# Nanobody mutations against a RelE/ParE family toxin

The target is a type II toxin-antitoxin system RelE/ParE family toxin from Corynebacterium variabile, possibly a single domain of it.

Target sequence: MRFAQQDLKEYWLGGRLPRRVPPELRKRLSMKLATLAAVTSLEQLRIPPSNNLEKLRGDWDGYFSIRANQKYRIVFRWTEEGADDVDIIDYH

Starting nanobody, numbered sequentially along the chain: QVQLQESGGGLVQAGGSLRLSCAASGHTYNLSSVGWFRQAPGKEREFVGAIILRTGKTSYADSVKDRFTISRDNAKNTVYLEMNNLKPEDTAVYYCAARDFNQSDDYGESEFDYWGQGTQVTVSS

Structure prediction before any mutation:
């Protein structure tokens, strides 16, 4: 699993929560990243339905997202080697 | 909040070159693209070009295609507009604009959330 930004990569490797991520999201972020690292197909992310797996468009063409909470989503590309360019963003 | 600041404007002779910078600060990690717009006296603001920050893919208005180049330095949160072979009709206030997570295929002004104050470019004949 590969990350778009260094701060999230460092968090995945045991570092600090990125400052741009609200502290209350810490547990959920770690759970969703672990799920993303573990799945072997994109379709496995449709369960649970609360992931709300979406294919993105426009500036995000070629990306997918899953919900972290009401405001934040994890965005990624899906490759033969799994999730790539992984990041967390404020979706609204 | 995101703050944008343009710099690099000035007076240049026709045929010359100029590079504008757009420095972004604040909550920049959510930005998806940066666009450049310009407004000449008495005219509507018009699209010049844009760059998708994650991919580096660029788009340009036909009037500046092949003369202008947009590039990025994500480490500095800065986007550049390199203008070559400048003409008097390129004289305008140049604005950078940015948009957050955006799935629109169009670069209309209404699709951009944050705007700089503008920098004057004057091309003398």
């Amino acid at each position: 699993m590969r990350f778009a930004q260094q701060d999230l990569k460092e968090y995945w490797l045991g570092g600090r929560l990125p400052r741009r991520v609200p502290p209350e999201l810490r547990k959920r972020l770690s759970m969703k990243l672990a799920t993303l690292a573990a799945v072997t197909s994109l379709e496995q992310l449709r369960i649970p339905p609360s992931n709300n797996l979406e294919k993105l468009r426009g500036d995000w063409d070629g990306y997918f997202s899953i919900r972290a909470n009401q405001k934040y989503r994890i965005v990624f590309r899906w490759t033969e080697e799994g999730a790539d360019d992984v990041d967390i963003i404020d979706y609204h | 909040q995101v703050q944008l600041q343009e710099s690099g404007g000035g007076l240049v002779q026709a045929g010359g070159s100029l590079r504008l910078s757009c420095a972004a600060s604040g909550h920049t990690y959510n930005l998806s693209s940066v666009g450049w717009f310009r407004q000449a006296p008495g005219k509507e603001r018009e699209f010049v070009g844009a760059i998708i920050l994650r991919t580096g893919k660029t788009s340009y208005a036909d009037s500046v295609k092949d003369r202008f180049t947009i590039s990025r330095d994500n480490a500095k949160n800065t986007v550049y507009l390199e203008m070559n072979n400048l003409k008097p009709e390129d004289t305008a206030v140049y604005y950078c604009a940015a948009r957050d997570f955006n799935q629109s295929d169009d670069y209309g002004e209404s699709e951009f959330d944050y705007w700089g104050q503008g920098t004057q470019v004057t091309v003398s004949s």

All structures here are computed, and the effect of each mutation is judged from the predicted interface rather than measured.

## The CDR3 loop

What happens when the binder's CDR3 is changed from F to V at position 101? The result is a large predicted loss against the starting design, which remains the baseline. F101 rests against target L56, W60, I89 and Y91, a patch of aliphatic and aromatic side chains. With valine, the complex cannot be modelled with confidence. Both residues are hydrophobic, but the short, branched valine probably cannot cover this patch as a flat ring does.

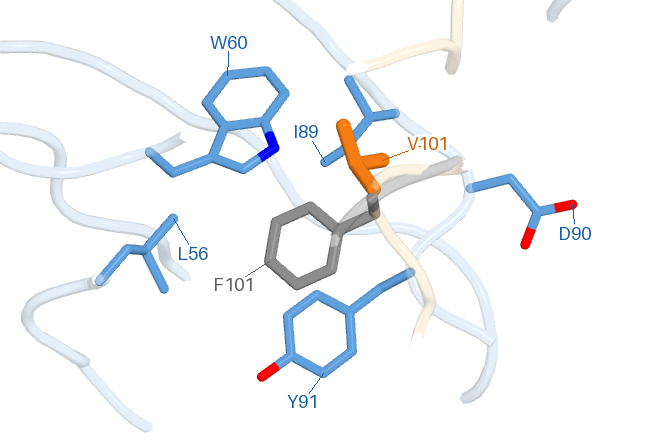
F to V at position 101, overlaid on the baseline pose near target L56, W60, I89 and Y91, with the old side chain gray, the new one orange and target residues blue. The close-ups each come from a single predicted structure, whose polar contacts are dashed; the discussion ignores those that don't recur across predictions.

How does the neighboring mutation, D to Y at position 100, compare? Predicted binding is weaker, and the baseline stands. Aspartate and tyrosine both only graze target H92, so the larger ring finds no new partner. The contacts do not explain the decline.

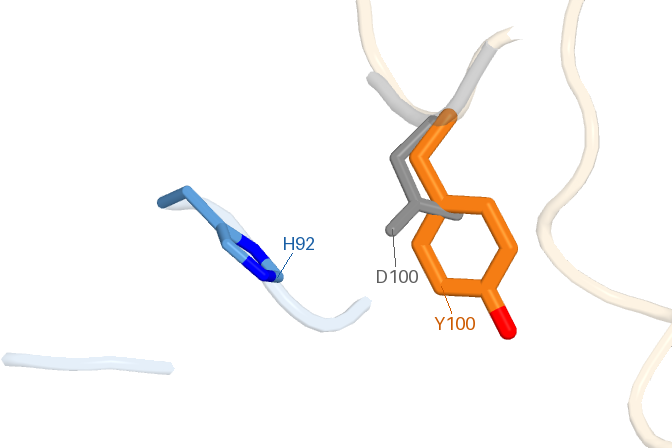
D to Y at position 100, beside target H92.

## CDR1 and the surroundings of target D59

What comes of two CDR1 mutations, Y to W at position 29 and S to N at position 33? This trial gives a predicted gain, and both are carried into a new baseline. Y29 lies against target R20, while W29 keeps that contact and also reaches target I89 and D90. N33 preserves the serine's hydrogen bond to target D59 and fits more closely against that residue. A broader ring and a longer polar side chain may each fill space at the interface, but their contributions cannot be separated.

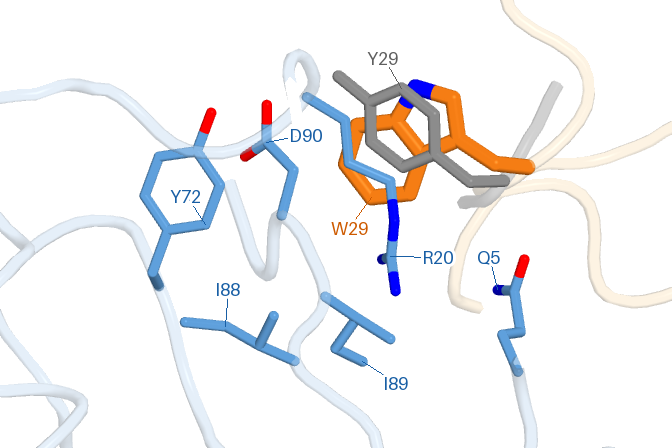
Y to W at position 29, with target Q5, R20, I89 and D90 among the residues drawn.

How does CDR3 respond to R to E at position 99 together with D to N at position 105? The pair is strongly disfavored by the calculation. In the baseline, R99 forms a salt bridge with target D59, and D105 just brushes target G58. The variant has no reliable placement on the target. Putting a negative charge where a positive one meets D59 is a plausible cause, although the mutation at 105 may contribute.

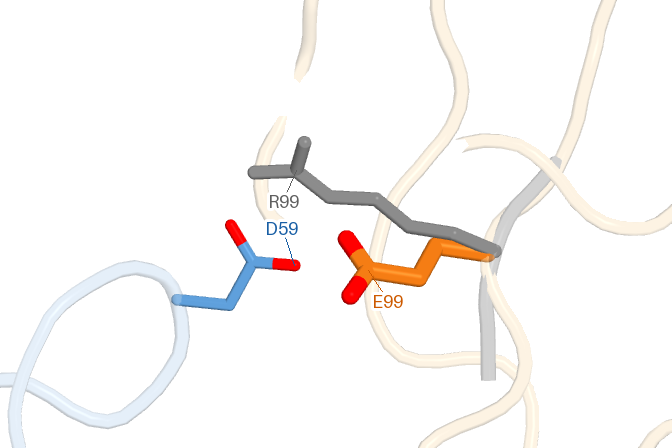
R to E at position 99, overlaid on the baseline pose beside target D59.

What if W to Y at position 29 is combined with R to Y at position 54, in CDR2? Predicted binding is much weaker, and the binder's position becomes uncertain. The first mutation restores the starting residue in place of the tryptophan that touches target R20, I89 and D90. The second removes an arginine that lies along target W60 and forms a salt bridge with target D87. Tyrosine could still meet an aromatic neighbor but has no positive charge for D87. Either mutation, or both, could be responsible.

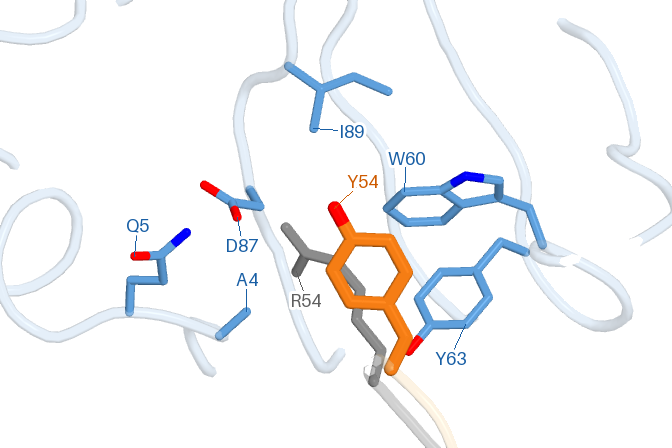
R to Y at position 54, overlaid on the baseline pose near target W60, Y63, D87 and I89.

What does N to I at position 30, in CDR1, do on its own? It brings a large predicted loss. N30 sits against target D90 and hydrogen-bonds to its backbone. Isoleucine is similar in size but has no side-chain group able to make that bond, which may be why the modelled complex loses its definition.

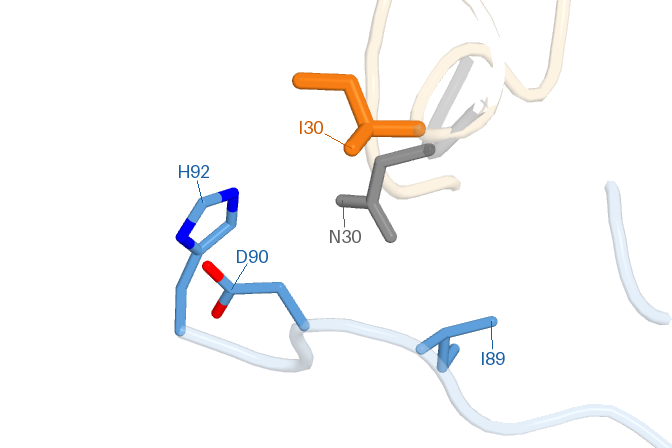
N to I at position 30, overlaid on the baseline pose near target I89, D90 and H92.

How does Y to K at position 107, in CDR3, fare? The calculation strongly disfavors it and yields no dependable arrangement of the complex. Y107 has no persistent target contact in this baseline, so no lost contact accounts for the result. The ring may help hold CDR3 in shape, but that is conjecture.

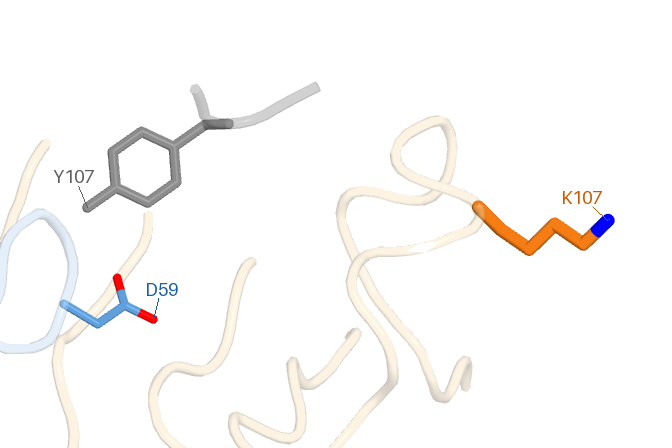
Y to K at position 107, overlaid on the baseline pose near target D59.

## CDR2 and its neighboring loops

What is the effect of I to F at position 52, in CDR2? It produces a large predicted gain and joins W29 and N33 in the new baseline. Isoleucine touches target D59, whereas phenylalanine reaches target W60 as well, and contact between these aromatic rings probably helps.

The surrounding binder residues also adjust. S32 leaves target D59 and hydrogen-bonds to target W60, Y107 gains a hydrogen bond to D59, and N33 keeps its bond to D59 while fitting less snugly against it. The mutation stands alone in this trial, but its benefit may come partly through these rearrangements.

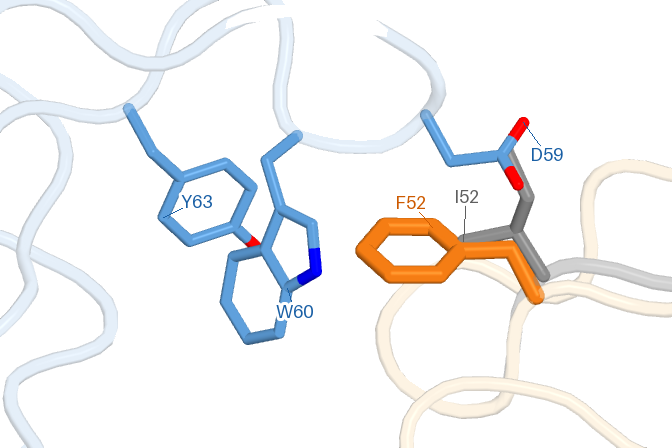
I to F at position 52, with target D59, W60 and Y63.

What follows from W to D at position 29 plus N to Y at position 33? Predicted binding is far weaker, with no trustworthy model of the complex. In the current baseline, W29 leans on target R20 and N33 hydrogen-bonds to target D59. Aspartate might in principle pair with R20, but it gives up the broad ring surface, and tyrosine may be too bulky at 33. The trial does not tell these explanations apart.

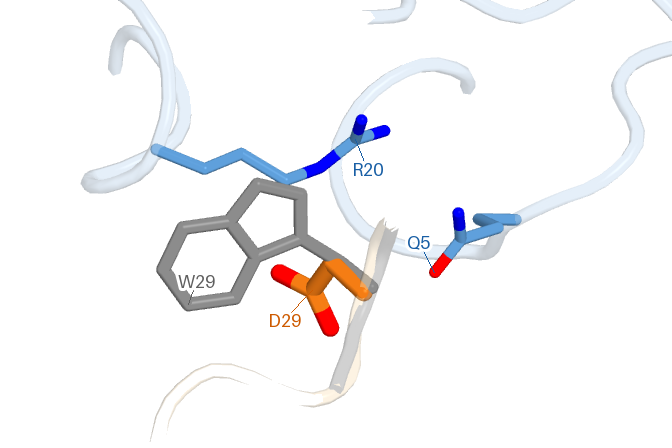
W to D at position 29, overlaid on the baseline pose near target Q5 and R20.

What about R to K at position 54 alongside Y to R at position 107? Together they cause a large predicted loss and leave the binding geometry unresolved. Lysine keeps the charge of R54 but lacks its flat guanidinium group, which suits both target W60 and target D87. Arginine at 107 replaces the tyrosine now bonded to target D59. Since lysine at 107 was already disfavored on the previous baseline, this result cannot show that lysine at 54 is harmful by itself.

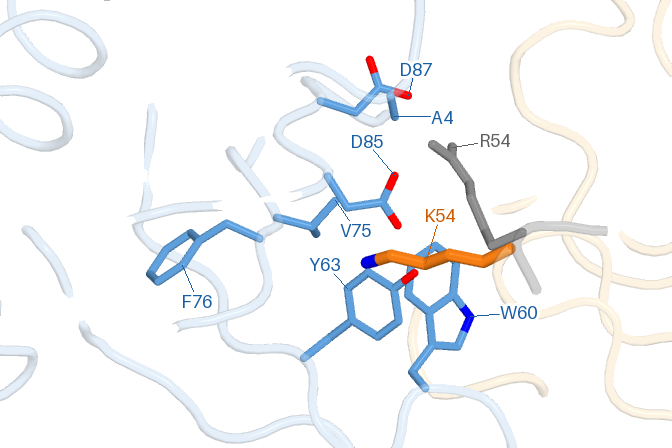
R to K at position 54, overlaid on the baseline pose near target W60, Y63, D85 and D87.

Where do N to D at position 33 and Y to G at position 107 lead? This combination is heavily disfavored by the calculation, which cannot settle on a bound arrangement. N33 and Y107 both hydrogen-bond to target D59. Aspartate would put a like charge beside it, and glycine removes the ring and its hydroxyl altogether. Both are reasonable suspects, and neither is tested alone.

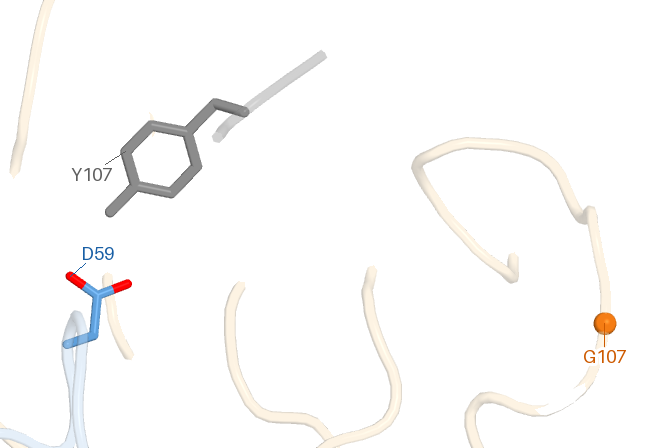
Y to G at position 107, overlaid on the baseline pose beside target D59.

## The patch around target W60 and its rim

What happens with F to L at position 101? The predicted loss is large, and the complex again lacks a reliable model. Leucine is closer to phenylalanine in size than valine is, yet neither substitutes for it against target L56, W60, I89 and Y91. Taken together, the two trials suggest that this site needs the breadth or aromatic character of the ring as well as hydrophobicity.

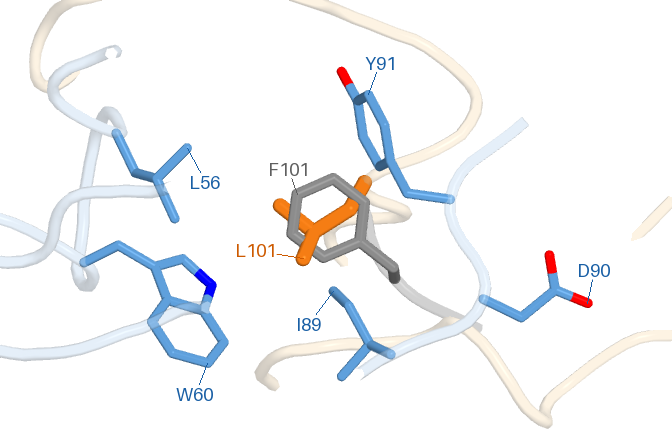
F to L at position 101, with target L56, W60, I89 and Y91.

How does the design respond to R to G at position 54? Predicted binding becomes much weaker, and the binder cannot be placed with confidence. Glycine removes both the contact with target W60 and the salt bridge to target D87, and it may also loosen CDR2. Unlike the earlier paired trials, this one shows that replacing R54 is enough to undermine the modelled interface.

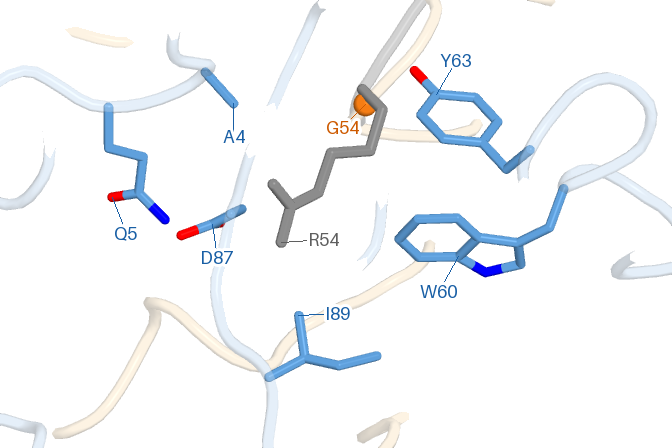
R to G at position 54, overlaid on the baseline pose near target W60, Y63, D87 and I89.

What results from N to Y at position 30 with S to N at position 32? The calculation strongly disfavors the pair and gives only an uncertain complex. N30 bonds to the backbone of target D90, and S32 to target W60. Both replacements can form hydrogen bonds, but they are larger and may put their polar groups in unsuitable places. Their separate effects are unknown.

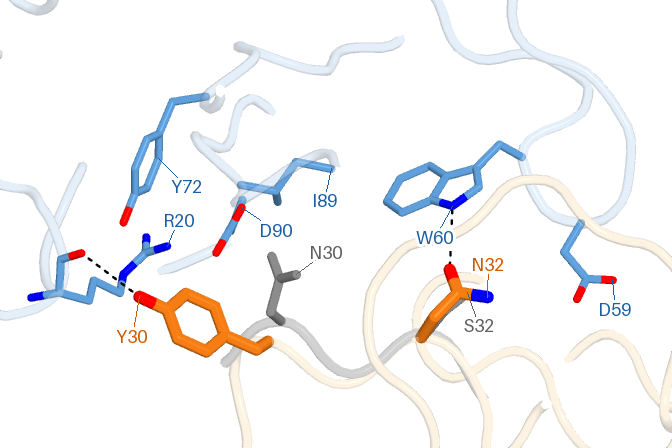
N to Y at position 30 and S to N at position 32, with target R20, D59, W60 and D90 among the residues drawn.

What does D to S at position 105 do? It gives a large predicted loss, with no well-defined binding geometry. D105 makes only glancing contact with target G58 and D59, too little to explain the outcome. It may instead support the shape of CDR3. This is also a reason not to blame the earlier double mutation at 99 and 105 on the charge reversal alone.

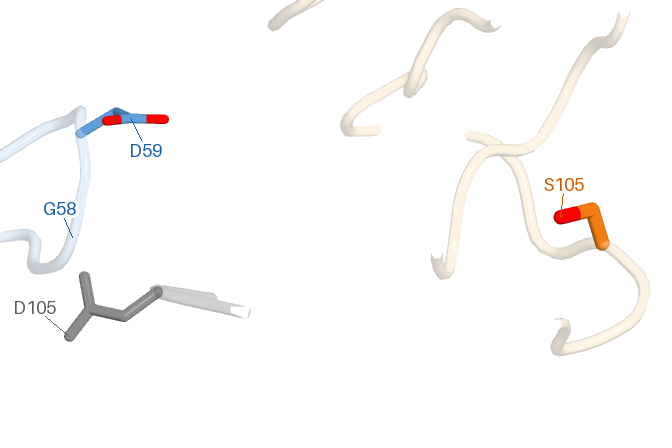
D to S at position 105, overlaid on the baseline pose near target G58 and D59.

How does N to H at position 30 combine with R to N at position 99? Predicted binding is far weaker, and the model of the complex is unreliable. Histidine may not reproduce the geometry of the bond from N30 to the target D90 backbone, while neutral asparagine cannot replace the salt bridge from R99 to target D59. The loss cannot be assigned to either alone.

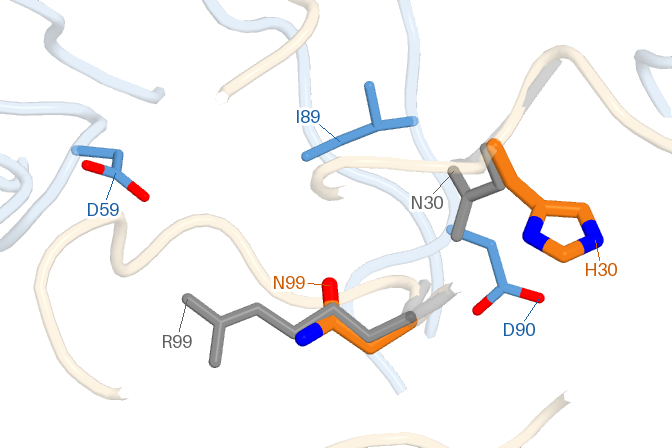
N to H at position 30 and R to N at position 99, overlaid on the baseline pose near target D59, I89 and D90.

## The interface as a whole

The best design carries Y to W at position 29, S to N at position 33 and I to F at position 52. Its predicted binding is much stronger than that of the starting nanobody, though the modelled interface is only moderately confident.

Final sequence: QVQLQESGGGLVQAGGSLRLSCAASGHTWNLSNVGWFRQAPGKEREFVGAIFLRTGKTSYADSVKDRFTISRDNAKNTVYLEMNNLKPEDTAVYYCAARDFNQSDDYGESEFDYWGQGTQVTVSS

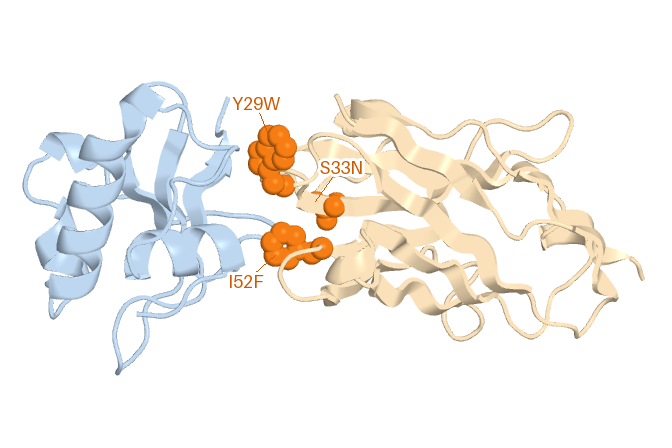
The whole final complex, with the target pale blue, the binder pale orange and the side chains that differ from the start as orange spheres.

The predictions favor aromatic side chains around target W60: binder F52 on W60 and D59, and binder F101 across L56, W60, I89 and Y91. They also favor keeping R54, which contacts W60 while pairing with target D87, and a compact polar N30 at the target D90 backbone.

Target D59 is met by a positive charge from binder R99 and hydrogen bonds from N33 and Y107. Binder W29 covers target R20. The preferences for W29, N33 and R99 are less certain, as they come only from paired mutations. Binder S32 and the N102 backbone bond to target W60, and Q103, never varied, touches target L56 and bonds to target Y91 and the R57 backbone.

The calculations argue against smaller aliphatic residues at 101, removing the side chain at 54, losing the polar group at 30 and, more tentatively, placing acidic residues next to target D59. They also favor leaving binder D100, D105 and Y107 in place, since replacing each gives a predicted loss even when it makes little direct contact with the target.